Side-chain recognition between a minibinder and dimethylargininase

The target is a bacterial dimethylargininase.

Target sequence: MASNFTHAIVRKPSRSVIDGLTGSPELGKPDYKLALEQHDNYTEALKQAGVEVTILPALEEYPDSVFVEDTAVITPKGVVSDLPGTTSRHDEAKLMLPTLREFFDESQIKQITEPGTLEGGDVMMVDDHYYVGRSKRTNDEGFRQFTAFLADWGMTTEQVPVEHILHLKTGGTYVEDGNLLVSGEFKTASAYRRGQFKNIFEVPDEEAYGADCVRINDKIIMAAGYPQVEAQLKAWGYDIIAVEMSEFRKIDGSITCLSLRW

Starting binder sequence: MDKERLKKLIKSMMEEQKDFLEEGDFEEIKRLLKEVEEKGVSKKVLKRLIEISKKYMEISEDNDIDRFFQALAHYSLFKRYKRRL

Co-folded model of the target and the binder:
Amino acid sequence: MASNFTHAIVRKPSRSVIDGLTGSPELGKPDYKLALEQHDNYTEALKQAGVEVTILPALEEYPDSVFVEDTAVITPKGVVSDLPGTTSRHDEAKLMLPTLREFFDESQIKQITEPGTLEGGDVMMVDDHYYVGRSKRTNDEGFRQFTAFLADWGMTTEQVPVEHILHLKTGGTYVEDGNLLVSGEFKTASAYRRGQFKNIFEVPDEEAYGADCVRINDKIIMAAGYPQVEAQLKAWGYDIIAVEMSEFRKIDGSITCLSLRW
Amino acid sequence: MDKERLKKLIKSMMEEQKDFLEEGDFEEIKRLLKEVEEKGVSKKVLKRLIEISKKYMEISEDNDIDRFFQALAHYSLFKRYKRRL
């Protein structure tokens, strides 16, 4: 089972998190103290799900650095170090490399290089097949490089258009056992409708933020406040850990964004 | 269950790539779909579907990136399916 994880990496939010990138400025700026509390509770949820957590110190020069997912894609065969597609985040993947080298041999680490861009929020792992968003943050050259690395590891990829939201996983999560959550534009995505999923739950638009969740071992960690998503996950038989995510929502972050997992 | 999933995958290739596939290849994919319907899943059918997908990847690789990625998707899924037989 691909979600049999033993480790996670998180990074504490910086005080600069109040300046994080957002497509929803009407929600206000994050409250740093509350963001730190929510991050601590998220980290405890990871531990409750059975993973050992490495907690990295804040990077004050990088307001979005709490979203470590966008720095790497970790697979059972190795790690792809990303190259974020936004100028302010461009160097964050390089800053993660020393930590990745504590856990992975150099031969297991591949790096996306210019002119390719890739952000882990666009990469959805479905066993040994990886869906990669074609987005403003992840371009065709990044996908080509990623595909070549994964092919060397015996794994496959395909590209999914992302037209209206930030990342592929903003609009959907694979929660193992053939079960997929989709929201917004991904409700009609042909890439997901080829018979490869046992069940597809179309998340109601009013709960779209709740579509980004993560399965860790026998638990699903999800954002609190999305009862229709929670009810469906329970109906599929999952155990739920719900955490408050309000401050990260203000800067376009969600559950999967806060950790690297393996 | 594997039979129905493979049928859906083959149908998606026909639907998504119909304007790209040569008529002879489209008709061959149709015959392969019918063979799955009548005789079930086989490695022989999957091998042929992989070969056709690879042909279209090679044709489009330097000419049409969208068509290359379309062919890659089915190539990848058929290979994954065959590996799990």

All structures here are computed, and every effect on binding is a prediction rather than a measurement.

Trial 1. The edit S12Y replaces a serine in the binder's first helix that rests against target R194. Predicted binding is greatly reduced, and the starting sequence remains the working design. The variant has no reliable placement on the target, possibly because a tyrosine ring needs more room than this site offers.

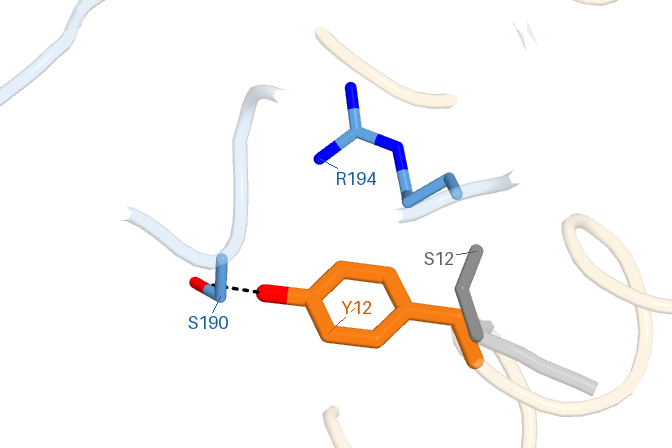
S12Y beside target S190 and R194, with the old side chain in gray, the new one in orange and target residues in blue. These views use one predicted model apiece and draw its polar contacts as dashes; the discussion ignores those that don't recur across predictions.

Trial 2. K8E+F68Y changes a first-helix lysine lying against target G195 and a fourth-helix phenylalanine with no consistent target contact. The pair comes out ahead in the prediction, and both edits enter the working design. E8 still meets G195, Y68 finds no steady partner, and binder R5 gains a contact with target K198. An acidic side chain may suit this positively charged target loop better than lysine does, but the trial cannot divide the credit between the edits.

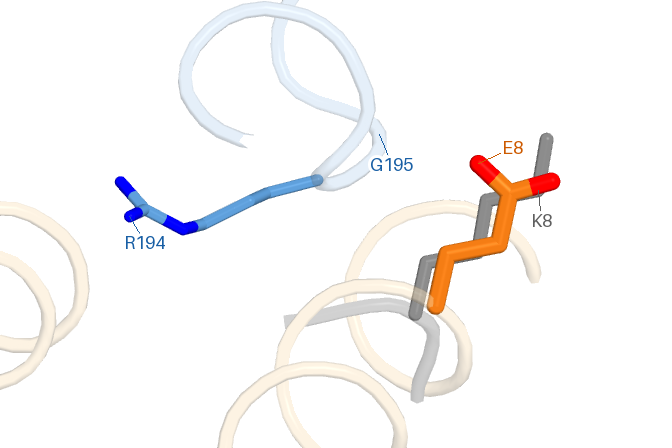
K8E with target R194 and G195.

Trial 3. S12A removes the hydroxyl from the binder serine that adjoins target R194. The edit is predicted to be severely damaging and is dropped. No dependable bound arrangement emerges. Since both a smaller and a larger residue fare badly, crowding cannot be the whole explanation; the site may depend on serine's combination of compactness and polarity.

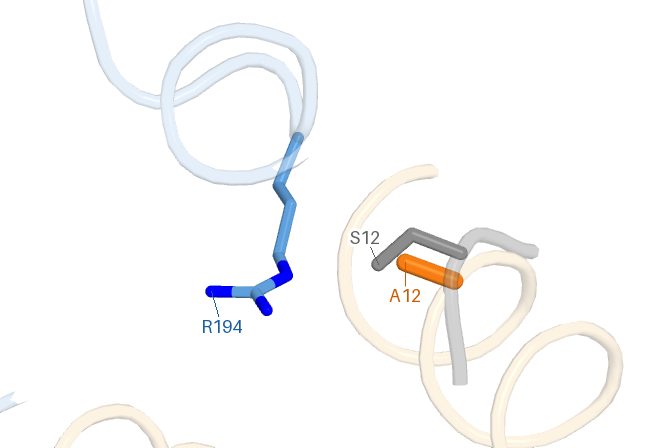
S12A next to target R194.

Trial 4. In the binder's fourth helix, I65R replaces an isoleucine that leans on target D140. The variant is a far poorer predicted binder and is set aside. Although arginine could in principle pair with aspartate, the modeled complex is uncertain. A long, charged side chain may be a poor substitute for isoleucine's compact nonpolar surface.

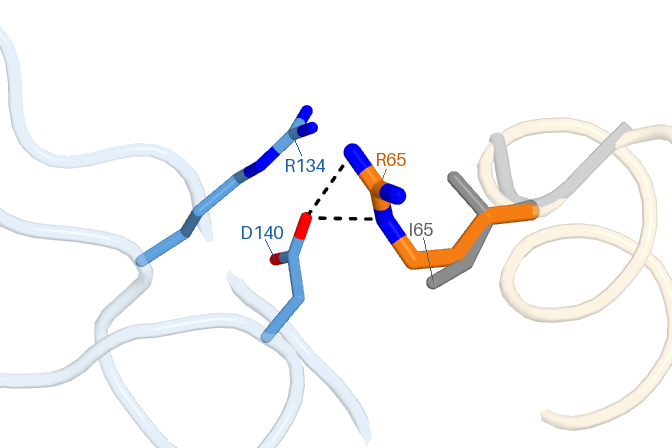
I65R with target R134 and D140.

Trial 5. E8D+R80L shortens the binder glutamate beside target G195 and replaces a fourth-helix arginine that forms salt bridges with target D127 and D128 while touching H129. This variant falls far behind in the prediction, so neither edit is kept. Its position on the target is unresolved. Leucine offers the acidic loop no polar partner, and aspartate generally supports helices less well than glutamate, so either edit could be responsible.

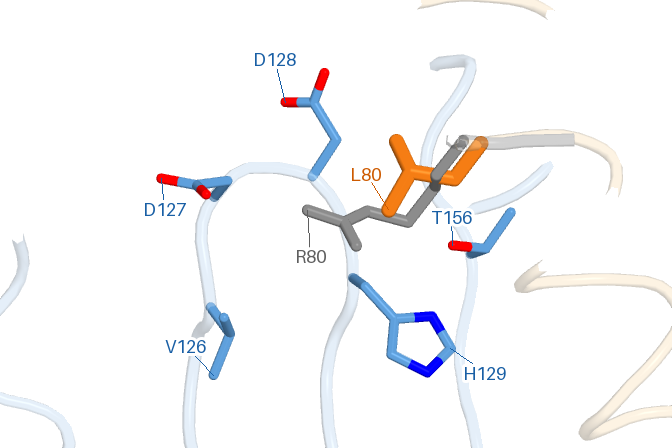
R80L among target V126, D127, D128, H129 and T156.

Trial 6. R80Y changes the same arginine alone, again at its contact with target D127, D128 and H129. Predicted binding is improved, and Y80 joins the working design. The tyrosine hydrogen-bonds to D127 and lies against both D127 and H129. Salt bridges thus appear dispensable at this position when a side chain can supply a broad packing surface together with a polar tip.

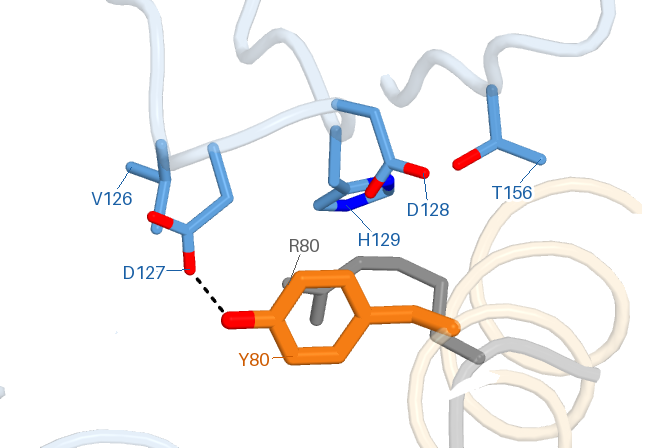
R80Y with the target segment V126 to H129 and target T156.

Trial 7. F69S+R83Q alters two residues of the fourth helix: F69 nestles against target D140, F143 and Q159, and R83 pairs with the charge of target D128. The variant is predicted to bind much more weakly and is discarded. No trustworthy binding geometry remains to inspect. Loss of the aromatic surface is a plausible cause, although removing the arginine's charge may also matter.

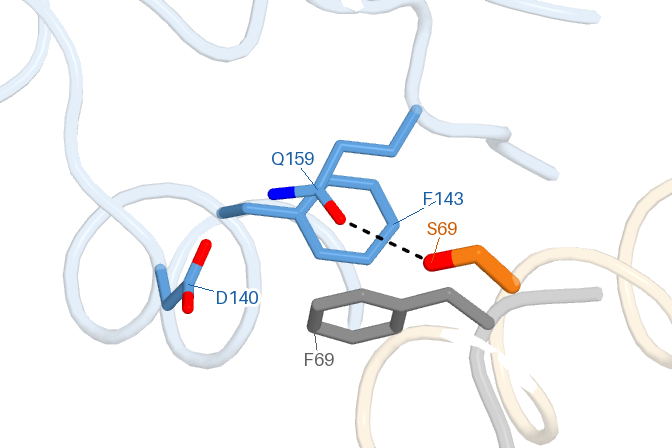
F69S with target D140, F143 and Q159.

Trial 8. I65H puts histidine in place of the binder isoleucine that touches target D140. Predicted binding drops sharply, and I65 stays. As with arginine, the binder cannot be placed with confidence. The two results suggest that this position favors a branched hydrocarbon over a polar side chain, even though its target neighbor is acidic.

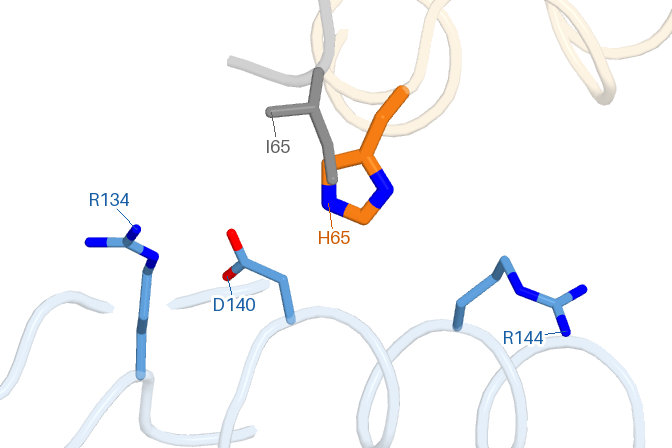
I65H near target R134, D140 and R144.

Trial 9. H74F exchanges a fourth-helix histidine, which sits against target R194, for phenylalanine. The edit is predicted to be advantageous and is carried into the working design. F74 has the same partner, so the contacts alone do not explain the gain. A phenyl ring may pack better along the arginine or interact more favorably with its positive charge, and it is easier to withdraw from water than histidine.

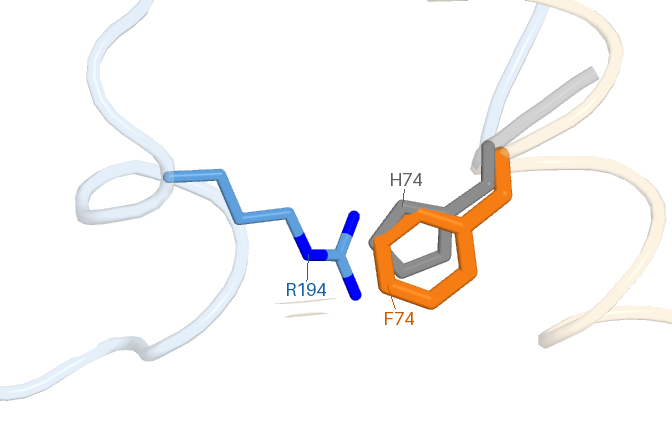
H74F beside target R194.

Trial 10. F69Y+A73R adds a hydroxyl to the binder ring that meets target D140, F143 and Q159, and replaces the alanine touching target E158. Together the edits are predicted to be highly damaging, leaving the working design as it is. The variant yields no convincing complex. Both edits add bulk, which may overfill a closely fitted surface, but their separate effects are unknown.

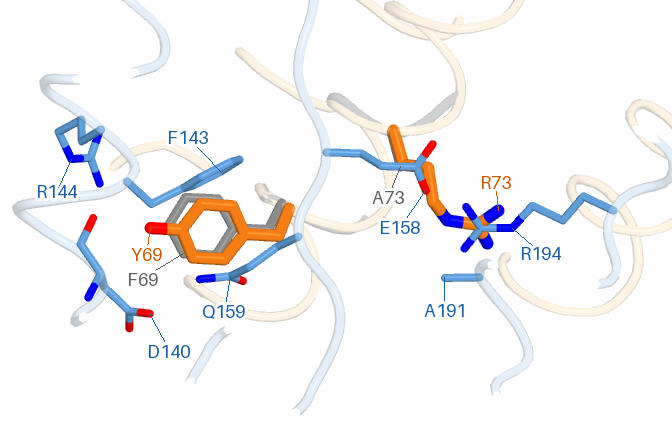
F69Y+A73R laid onto the earlier design's pose, with target residues including D140, F143, E158 and Q159.

Trial 11. Y68F restores the starting phenylalanine at a binder position where tyrosine now only grazes target R144. The reversal comes out far behind in the prediction, so Y68 is retained. F68 makes no persistent target contact, and so small a change in contacts hardly accounts for so large an effect. Still, the isolated edit shows that the prediction favors the hydroxyl in this design, and suggests that F68Y contributes to the gain in trial 2.

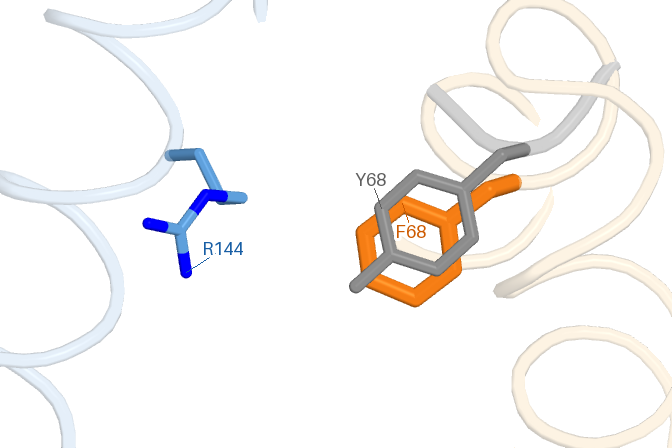
Y68F with target R144.

Trial 12. L9E replaces a first-helix leucine that packs against target R194 and shares a backbone-to-backbone hydrogen bond with it. The result is a much poorer predicted binder, and the edit is rejected. No well-defined bound position is found, despite the opposite charges of glutamate and arginine. Leucine's nonpolar packing may help hold the two backbones together in a way that charge attraction cannot.

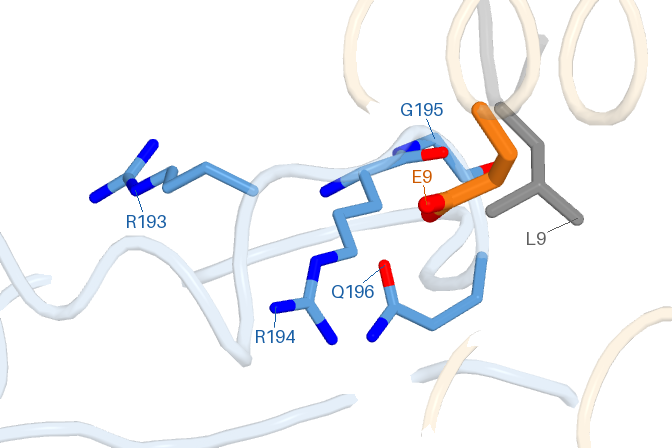
L9E laid onto the earlier design's pose, with target R193, R194, G195 and Q196.

Trial 13. Q17M changes a first-helix glutamine that has no regular contact with the target. Predicted binding is essentially unchanged, and the working design keeps Q17. M17 also lacks a steady partner, which probably explains why it is tolerated. Elsewhere, binder R84 gains a salt bridge to target D127 without evident benefit.

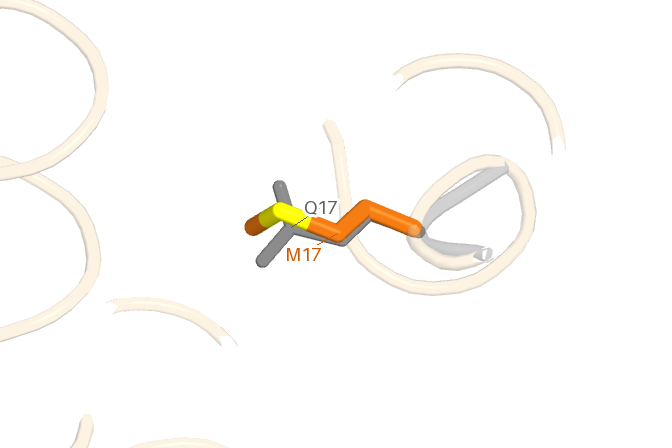
Q17M, with no target residue close enough to be drawn.

Trial 14. Y80R+R84N replaces the binder tyrosine that hydrogen-bonds to target D127 and rests on D127 and H129, along with an arginine now salt-bridged to target D128. Predicted binding is strongly reduced, and neither edit is adopted. R80 pairs with D128 and touches H129, while N84 has no lasting contact. Hydrogen bonds from binder S76 to the target T157 backbone and from binder R83 to target T156 also disappear, suggesting a wider loosening. This agrees with the preference for tyrosine in trial 6, though R84N may share the responsibility.

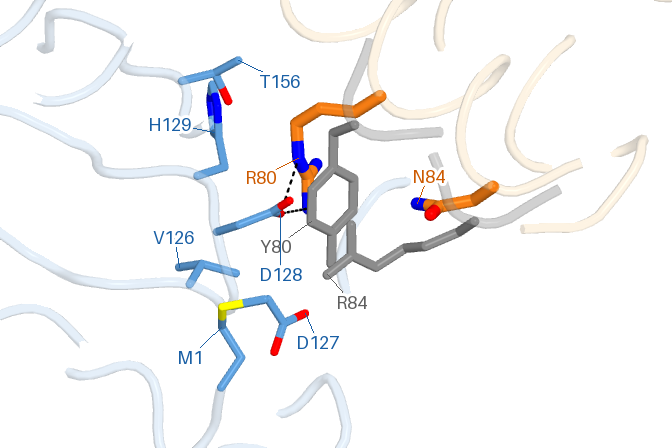
Y80R+R84N with target residues including D127, D128, H129 and T156.

The best design overall is the working design from trial 9, which carries K8E+F68Y+H74F+R80Y. It is a far better predicted binder than the starting sequence, and its interface is modeled with confidence.

Final binder sequence: MDKERLKELIKSMMEEQKDFLEEGDFEEIKRLLKEVEEKGVSKKVLKRLIEISKKYMEISEDNDIDRYFQALAFYSLFKYYKRRL

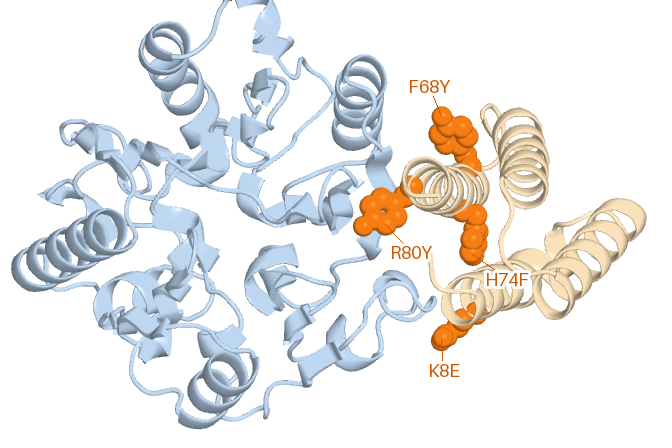
The whole final complex, with the target in pale blue, the binder in pale orange and side chains that differ from the start as orange spheres.

The predictions favor a binder that surrounds target R194 with varied chemistry: nonpolar L9, small polar S12, aromatic F74 and a salt bridge from E16. Binder R5 and E8 extend the contact along the same target loop. On the fourth helix, hydrophobic I65, F69 and L72 cover the target patch around D140 and F143, while binder D66 pairs with target R134. Tyrosine is favored over phenylalanine at binder position 68, for reasons the contacts leave unclear.

Farther along that helix, A73 and S76 fit against the target strand from T156 to E158, and binder L77 meets target H129. The target's acidic D127 and D128 are best served, among the variants tried, by a hydrogen-bonding ring at binder position 80 with arginines at 83 and 84. Several of these assignments rest only on modeled contacts or paired edits.

The predictions argue against tyrosine or alanine at binder position 12 and, less certainly, against resizing F69 or enlarging A73. They also disfavor trading nonpolar packing at positions 9 and 65 for a polar or charged side chain, even one whose charge complements the neighboring target residue.